The binder covers a strand of the target, together with the neighbouring helices and loops, a surface that mixes backbone hydrogen-bonding groups with nonpolar and charged side chains. The target is an alanine racemase N-terminal domain-containing protein from an Actinomycetes bacterium.

Target sequence: MLIEVDFTGARSGVPPERAPATADLVTALEGVRLRGLMTIPPRTPTPEEARPWFVGLRELRDRIRRTYPDVLELSMGMSLDYEVAIEEGATMVRIGTALFGPRAATGTRERPAP

Starting minibinder, 86 residues: QSLAERLGRNLAGSLIRLILPIEPEEGVDVEKVVRNAVRDAGKYAKEIKLEAVFSPDYPEEERKRILKFMKEVEKQFNERMKRLNQ

Computed backbone of the complex, before any changes:
Amino acid sequence: MLIEVDFTGARSGVPPERAPATADLVTALEGVRLRGLMTIPPRTPTPEEARPWFVGLRELRDRIRRTYPDVLELSMGMSLDYEVAIEEGATMVRIGTALFGPRAATGTRERPAP
Amino acid sequence: QSLAERLGRNLAGSLIRLILPIEPEEGVDVEKVVRNAVRDAGKYAKEIKLEAVFSPDYPEEERKRILKFMKEVEKQFNERMKRLNQ
């Protein structure tokens, strides 16, 4: 199981300040193993602008690990920012075919120009 | 070793899980998307795990074919990386 964290207050997930208490609740359940955290932040104009959210999720995991050292996973990063997420310690990234969709509608299937 | 590993940021070792949401879009070469994803993320990993998430209406025969292809690509990458790290 992953706890989804919302840093913005406007998306799915628990606020970061509630994640430690959520971890206590999840780990008290029989048959459930807390494996890590997840975040799906808003799109940013550049991949680098997403870095603070990835740093925040990693630091929150490290804080939770003081009590639950088996909490390892960071599910963060998508098609346009996954390299930044990996640099910050992502263990799971999402790479979708939709990266090619809007440009494919014009008859091309290659990645968008930078 | 990636920068994240050198700084102790990736606690799952050098394994990266690639989650690929796959939707039925005409003209999309899914095999090319899989190869590109492995090439790009593989620069940062010594081992990968590919996981597909198909839309509910994705054609069953294509789903089976894509899953078989993904398992082969995953196996080839991981075997190659294992040999390079001996």
């Amino acid at each position: 199981m992953l706890i989804e964290v919302d840093f913005t207050g406007a998306r799915s997930g628990v606020p970061p300040e509630r994640a430690p208490a959520t971890a206590d609740l999840v780990t008290a359940l029989e048959g459930v193993r807390l494996r890590g955290l997840m975040t799906i932040p808003p799109r940013t104009p550049t991949p680098e602008e997403a870095r603070p959210w990835f740093v925040g999720l990693r630091e929150l995991r490290d804080r939770i690990r003081r009590t639950y050292p088996d909490v390892l996973e960071l599910s963060m990063g998508m098609s346009l920012d996954y390299e930044v997420a990996i640099e910050e310690g992502a263990t799971m990234v999402r790479i979708g075919t939709a990266l090619f969709g809007p440009r494919a509608a014009t008859g091309t299937r290659e990645r968008p120009a930078p | 070793q990636s920068l994240a590993e050198r700084l102790g940021r990736n606690l799952a070792g050098s394994l990266i899980r690639l989650i690929l949401p796959i939707e039925p879009e005409e003209g999309v070469d899914v095999e090319k998307v899989v190869r590109n994803a492995v090439r790009d993320a593989g620069k940062y990993a010594k081992e990968i795990k590919l996981e597909a998430v198909f839309s509910p209406d994705y054609p069953e025969e294509e789903r089976k074919r894509i899953l078989k292809f993904m398992k082969e690509v995953e196996k080839q990458f991981n075997e190659r990386m294992k040999r390079l790290n001996q």

The binder pairs its first strand with target Thr91, Val93 and Ile95, and its first two helices make flanking contacts. All structures, and all verdicts on binding, come from computation rather than measurement. Each mutant is made from and compared with the template, the best design so far.

## Mutant 1

Isoleucine stands in place of both Leu18, in the binder's strand, and Val33, in its second helix. The leucine only grazes target Val93 and Ile95, the valine target Thr97. Predicted affinity rises, and this becomes the template. Ile18 now rests on target Ile95 and Ile33 on Thr97, suggesting a closer fit, though neither substitution can be credited alone.

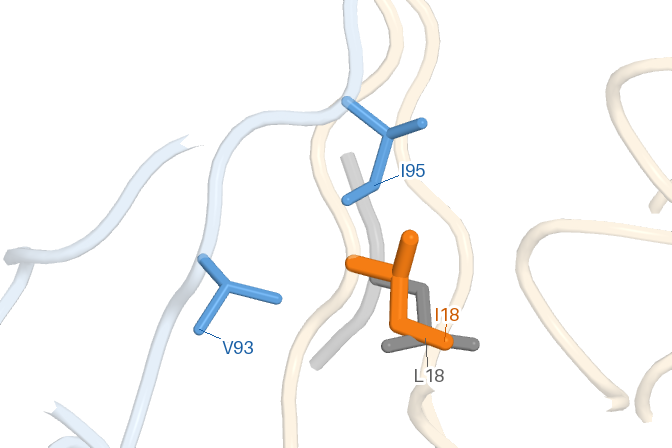
Isoleucine (orange) in place of binder Leu18 (gray), beside target Val93 and Ile95 (blue). The close-ups each come from a single predicted structure, whose polar contacts are dashed; a bond that most other predictions lack is treated as absent in the text.

## Mutant 2

The binder takes tyrosine in place of Ala12, threonine in place of Ile16 and tryptophan in place of Gly27. Loop residue Ala12 meets target Thr91, strand residue Ile16 meets target Ile86, and Gly27 has no steady partner. The modelled interface deteriorates sharply. The binder shifts and both contacts disappear, perhaps because tyrosine is too bulky and threonine too small and polar.

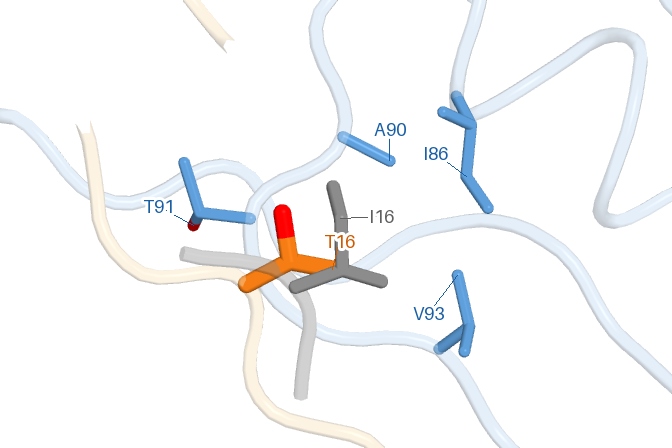
Threonine in place of binder Ile16, near target Ile86 and Thr91.

## Mutant 3

Histidine in place of Tyr44 accompanies phenylalanine and aspartate in place of the binder's largely unengaged Leu15 and Glu26. From the second helix, Tyr44 lies against target Tyr82, Glu83 and Ile86, hydrogen-bonding to Glu83. Predicted affinity falls. In a shifted pose, the shorter histidine contacts target Ile86 and Glu87 but lacks that hydrogen bond, a plausible cost.

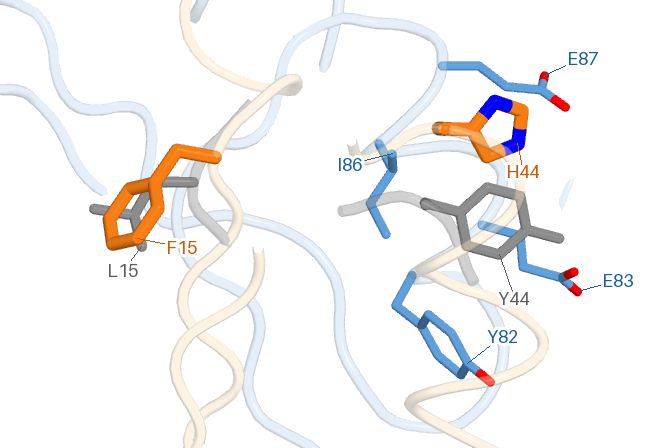
Histidine and phenylalanine in place of binder Tyr44 and Leu15, with target Glu83 and Ile86.

## Mutant 4

This mutant has valine in place of Ile18, which rests on target Ile95, and glutamine in place of Val28, which brushes target Thr97. The pair is predicted to be damaging. Val18 contacts both Val93 and Ile95 of the target, while binder Ala41 leaves target Tyr82; the contacts offer no clear explanation.

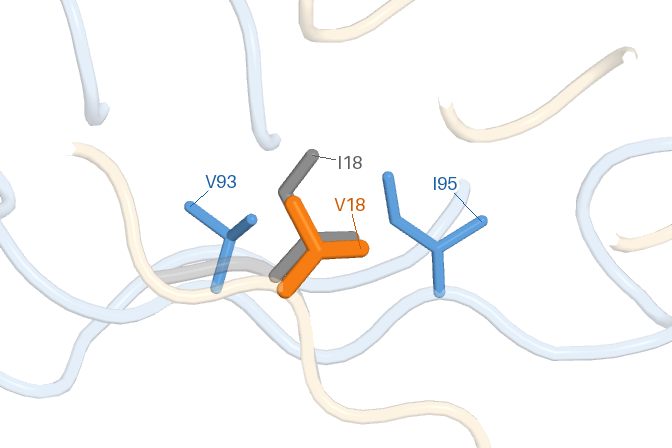
Valine in place of binder Ile18, beside target Val93 and Ile95.

## Mutant 5

Threonine appears in place of both Ile16 and Arg17, with histidine in place of the binder's peripheral Arg6. Ile16 covers target Ile86; Arg17 pairs with the target backbone, lies on Met92 and forms a salt bridge with Glu73. Predicted affinity falls steeply. No reliable pose emerges, so lost packing along the strand is only a conjecture.

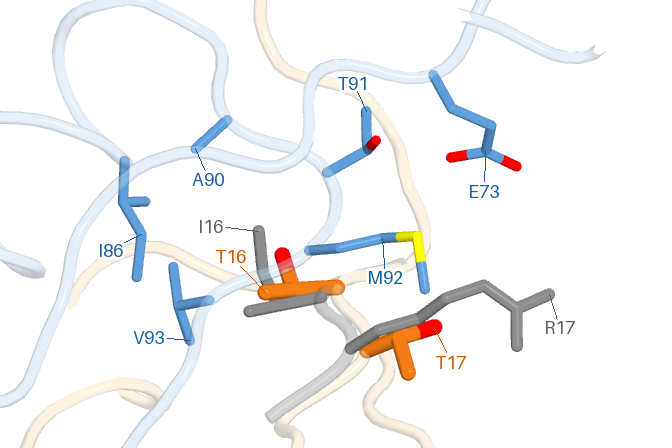
Threonines in place of binder Ile16 and Arg17, near target Glu73, Ile86 and Met92.

## Mutant 6

Valine goes in place of both Ala12 and Ile16, the binder's contacts with target Thr91 and Ile86. The combination is predicted to be severely damaging. Val16 still reaches Ile86, but Val12 disengages and binder Leu11 leaves target Arg61 and Arg65. The loop may lack room for more than alanine.

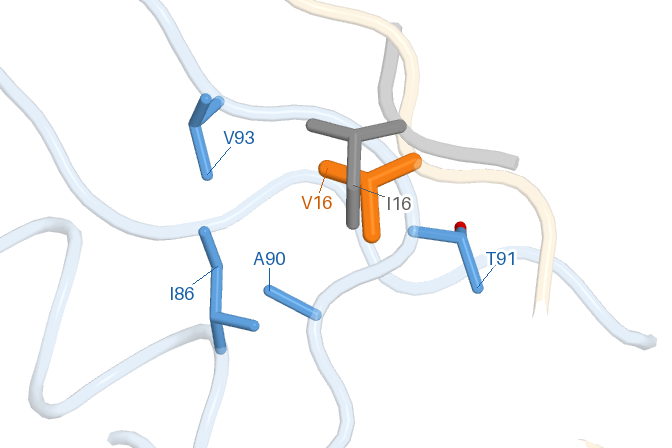
Valine in place of binder Ile16, near target Ile86 and Val93.

## Mutant 7

The binder carries methionine in place of Ile19 and Gly27, and isoleucine in place of Val28. Only Ile19 is well engaged, pairing with the target strand and lying against its Met92 and Arg94. The modelled interface deteriorates greatly. Met19 keeps the backbone bonds but loses target Met92; a β-branched residue may support this strand better.

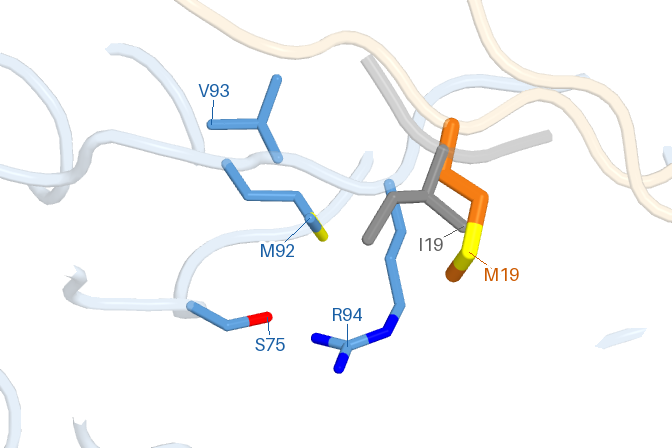
Methionine in place of binder Ile19, beside target Met92 and Arg94.

## Mutant 8

Tryptophan stands in place of both Arg9 and Ile18. Arg9, in the binder's first helix, lies against target Arg58 despite their like charges and forms a salt bridge with Glu88; Ile18 meets target Ile95. Predicted affinity falls far below the template's. The binder cannot be placed with confidence, and either large ring might obstruct docking.

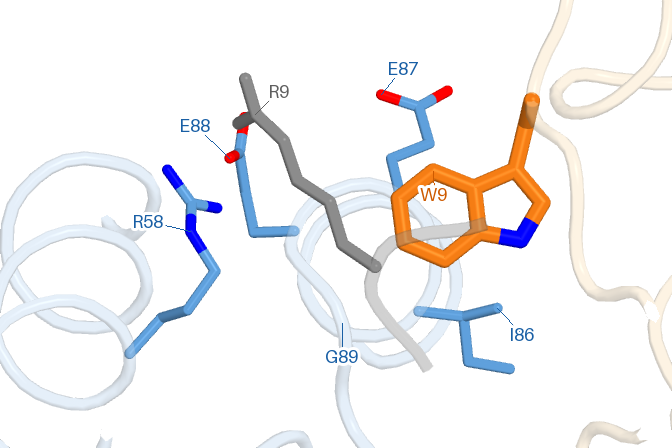
Tryptophan in place of binder Arg9, overlaid on the template's pose near target Arg58 and Glu88.

## Mutant 9

Arginine in place of Tyr44, the ring against target Tyr82, Glu83 and Ile86, comes with tyrosine and aspartate in place of the binder's peripheral Leu15 and Glu25. The modelled interface deteriorates. Arg44 hydrogen-bonds to the backbone of target Ile86, but the binder moves and its Arg9 loses the salt bridge. The original ring may help set the pose.

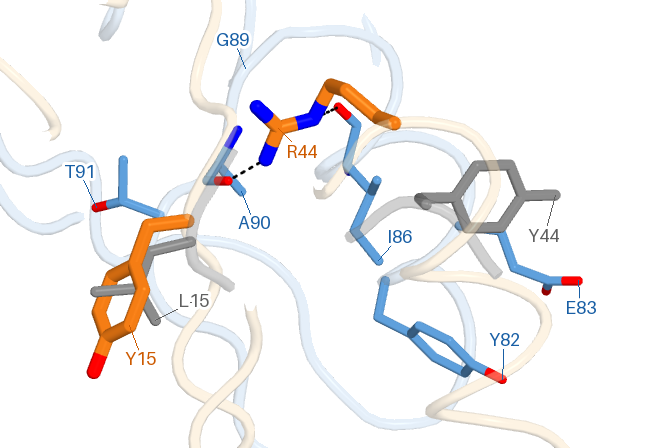
Arginine and tyrosine in place of binder Tyr44 and Leu15, with target Glu83, Ile86 and Thr91.

## Mutant 10

The substitutions are lysine in place of Ala12, proline in place of Arg17 and threonine in place of Ile33. The outgoing residues contact target Thr91, Met92 and Thr97 respectively, and Arg17 also joins the strand pairing. A large fall in predicted affinity follows, with no dependable pose. Proline lacks an amide hydrogen and probably interrupts the pairing, although the other changes may contribute.

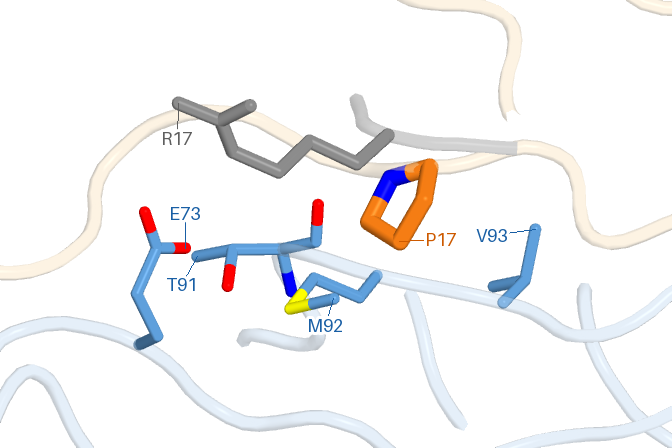
Proline in place of binder Arg17, overlaid on the template's pose beside target Thr91 and Val93.

## Mutant 11

Methionine in place of Arg9 joins phenylalanine in place of Ala12, altering the binder's partners for target Arg58, Glu88 and Thr91. This is predicted to be damaging. Neither newcomer holds a contact, the pose changes, and binder Leu11 again leaves target Arg61 and Arg65. Lost charge and added bulk are both plausible causes.

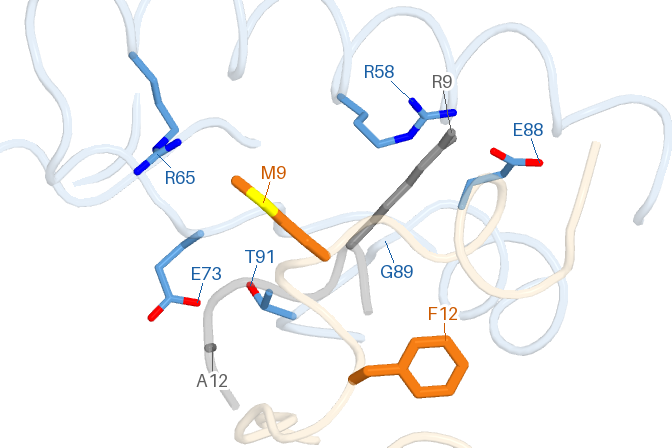
Methionine and phenylalanine in place of binder Arg9 and Ala12, with target Arg58, Glu88 and Thr91.

## Mutant 12

The sole substitution is phenylalanine in place of Leu20, a strand residue that scarcely reaches target Ile95. The modelled interface improves, and Phe20 enters the template. Its ring settles on Ile95 while binder Ala37 loses that contact, and Ile18 gains target Val93. The larger side chain probably covers this nonpolar patch more fully.

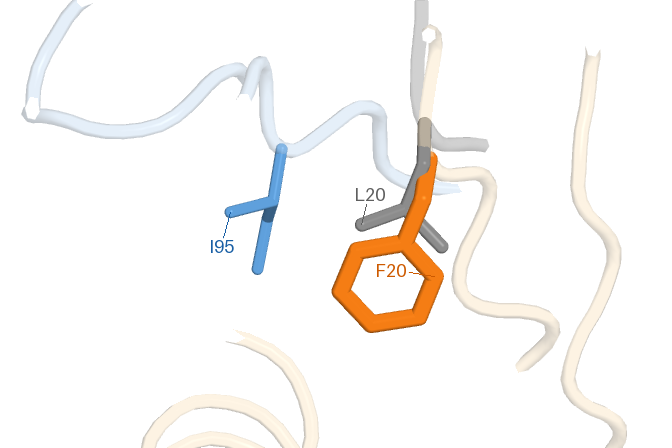
Phenylalanine in place of binder Leu20, beside target Ile95.

## Mutant 13

The binder receives proline in place of Leu11, histidine in place of Pro21 and arginine in place of Lys75. Leu11 lies against target Arg61, Arg65 and Leu72, Pro21 meets target Gly96 and Thr97, and Lys75 has no lasting contact. Predicted affinity rises, and all three are carried forward. Pro11 keeps the leucine's partners, while His21 pairs with the backbone of target Ile95 and Thr97. Gaining an amide hydrogen at position 21 likely extends the strand pairing, though its effect is not isolated.

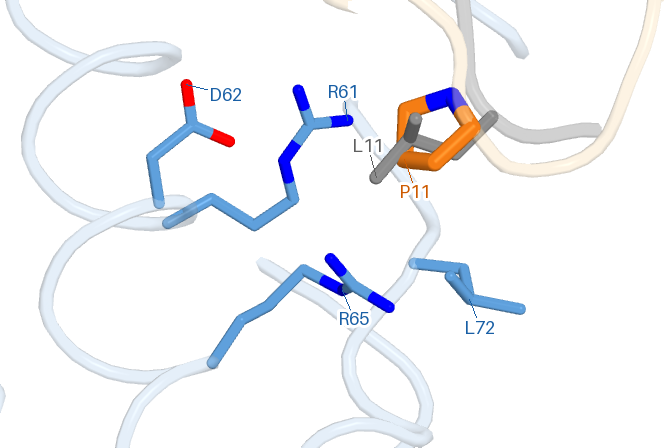
Proline in place of binder Leu11, near target Arg61, Arg65 and Leu72.

## Mutant 14

Valine goes in place of Arg9, which in this template lies against target Arg58 and Glu88 and hydrogen-bonds with Arg61 and Glu87. Predicted affinity falls. Valine makes no lasting contact, suggesting that arginine's reach and polar tip outweigh any repulsion from target Arg58.

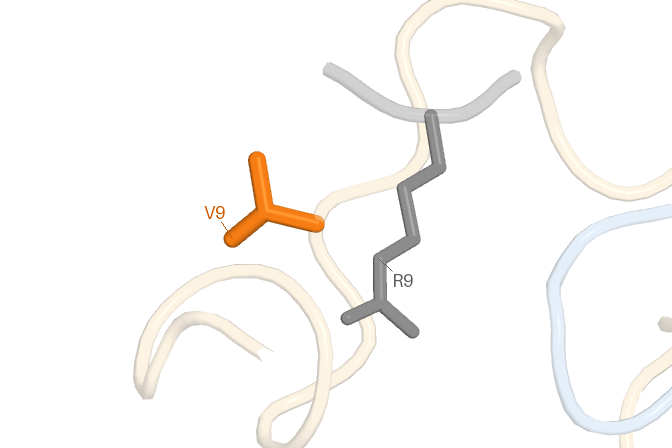
Valine in place of binder Arg9, with the template overlaid on the mutant's pose.

## Mutant 15

This mutant has aspartate in place of Ile16, threonine in place of Ile22 and glycine in place of Asn36. The originals touch target Ile86, Thr97 and, faintly, Tyr82. The modelled interface deteriorates. Asp16 pairs with the backbone of target Thr91 but sits near Glu73, where repulsion is likely. Binder Leu15 takes over the contact with target Ile86, and binder Arg9 loses its hydrogen bonds.

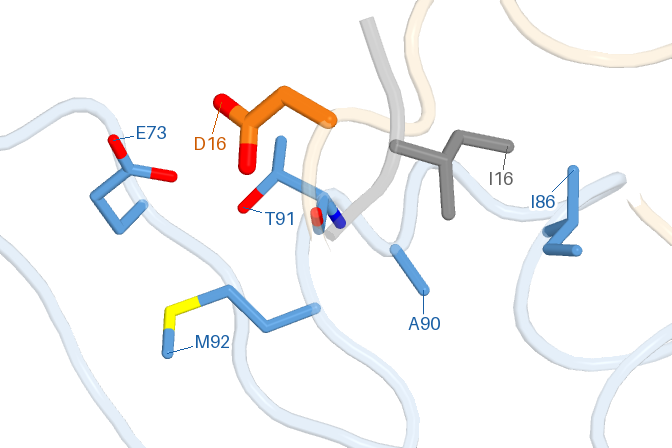
Aspartate in place of binder Ile16, with target Glu73, Ile86 and Thr91.

## Mutant 16

The binder takes asparagine in place of Arg9, histidine in place of Asn10 and tryptophan in place of Pro11. Arg9 and Pro11 engage the target's arginine-rich helix, while Asn10 skims the loop around target Thr91. The set is predicted to be damaging. None of the new residues holds a contact, and binder Ala12 leaves target Leu72, suggesting that this segment no longer fits.

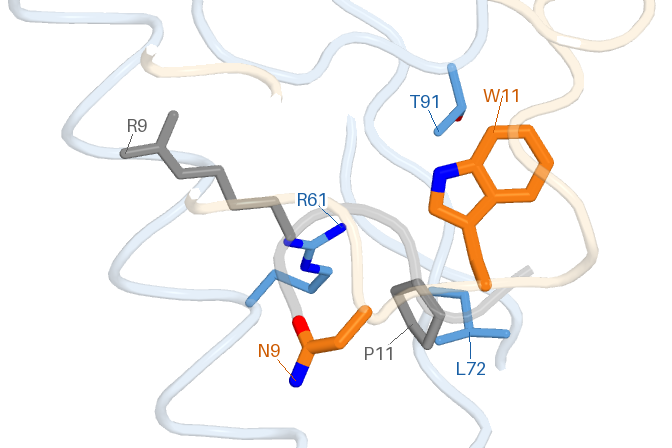
Asparagine and tryptophan in place of binder Arg9 and Pro11, with the template overlaid on the mutant's pose near target Arg61 and Leu72.

## The resulting design

Mutant 13 is the best overall, with predicted affinity far above that of the starting binder. It carries Pro11, Ile18, Phe20, His21, Ile33 and Arg75, and its interface is modelled with confidence.

Final sequence: QSLAERLGRNPAGSLIRIIFHIEPEEGVDVEKIVRNAVRDAGKYAKEIKLEAVFSPDYPEEERKRILKFMKEVERQFNERMKRLNQ

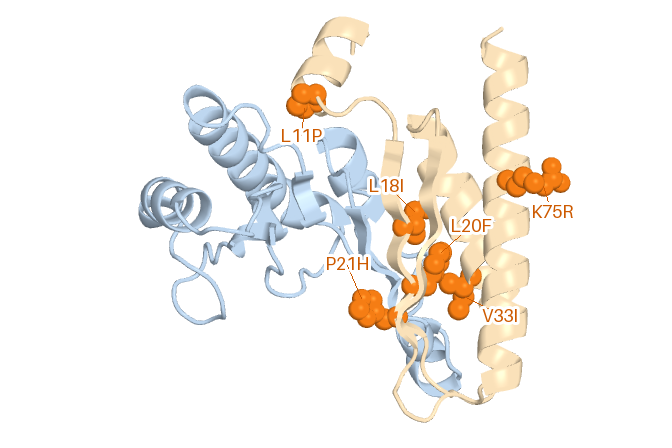
The final complex, with the target pale blue, the binder pale orange and the substituted side chains as orange spheres.

The predictions favor a binder strand whose backbone at positions 17, 19 and 21 pairs with the target from Thr91 to Thr97. Nonpolar side chains support it: Ile16 on target Ile86, Ile18 and an aromatic Phe20 on target Ile95, and Ile33 on target Thr97 and Phe100. On the binder's flanks, they favor the long, polar Arg9, a compact loop with Pro11 and Ala12, and the Tyr44 ring against the target's acidic helix.

They disfavor valine at binder position 9. On the less direct evidence of combined substitutions, they also argue against proline at pairing positions, bulk at 12, smaller or polar residues at 16, and replacing Arg17, Ile19 or Tyr44.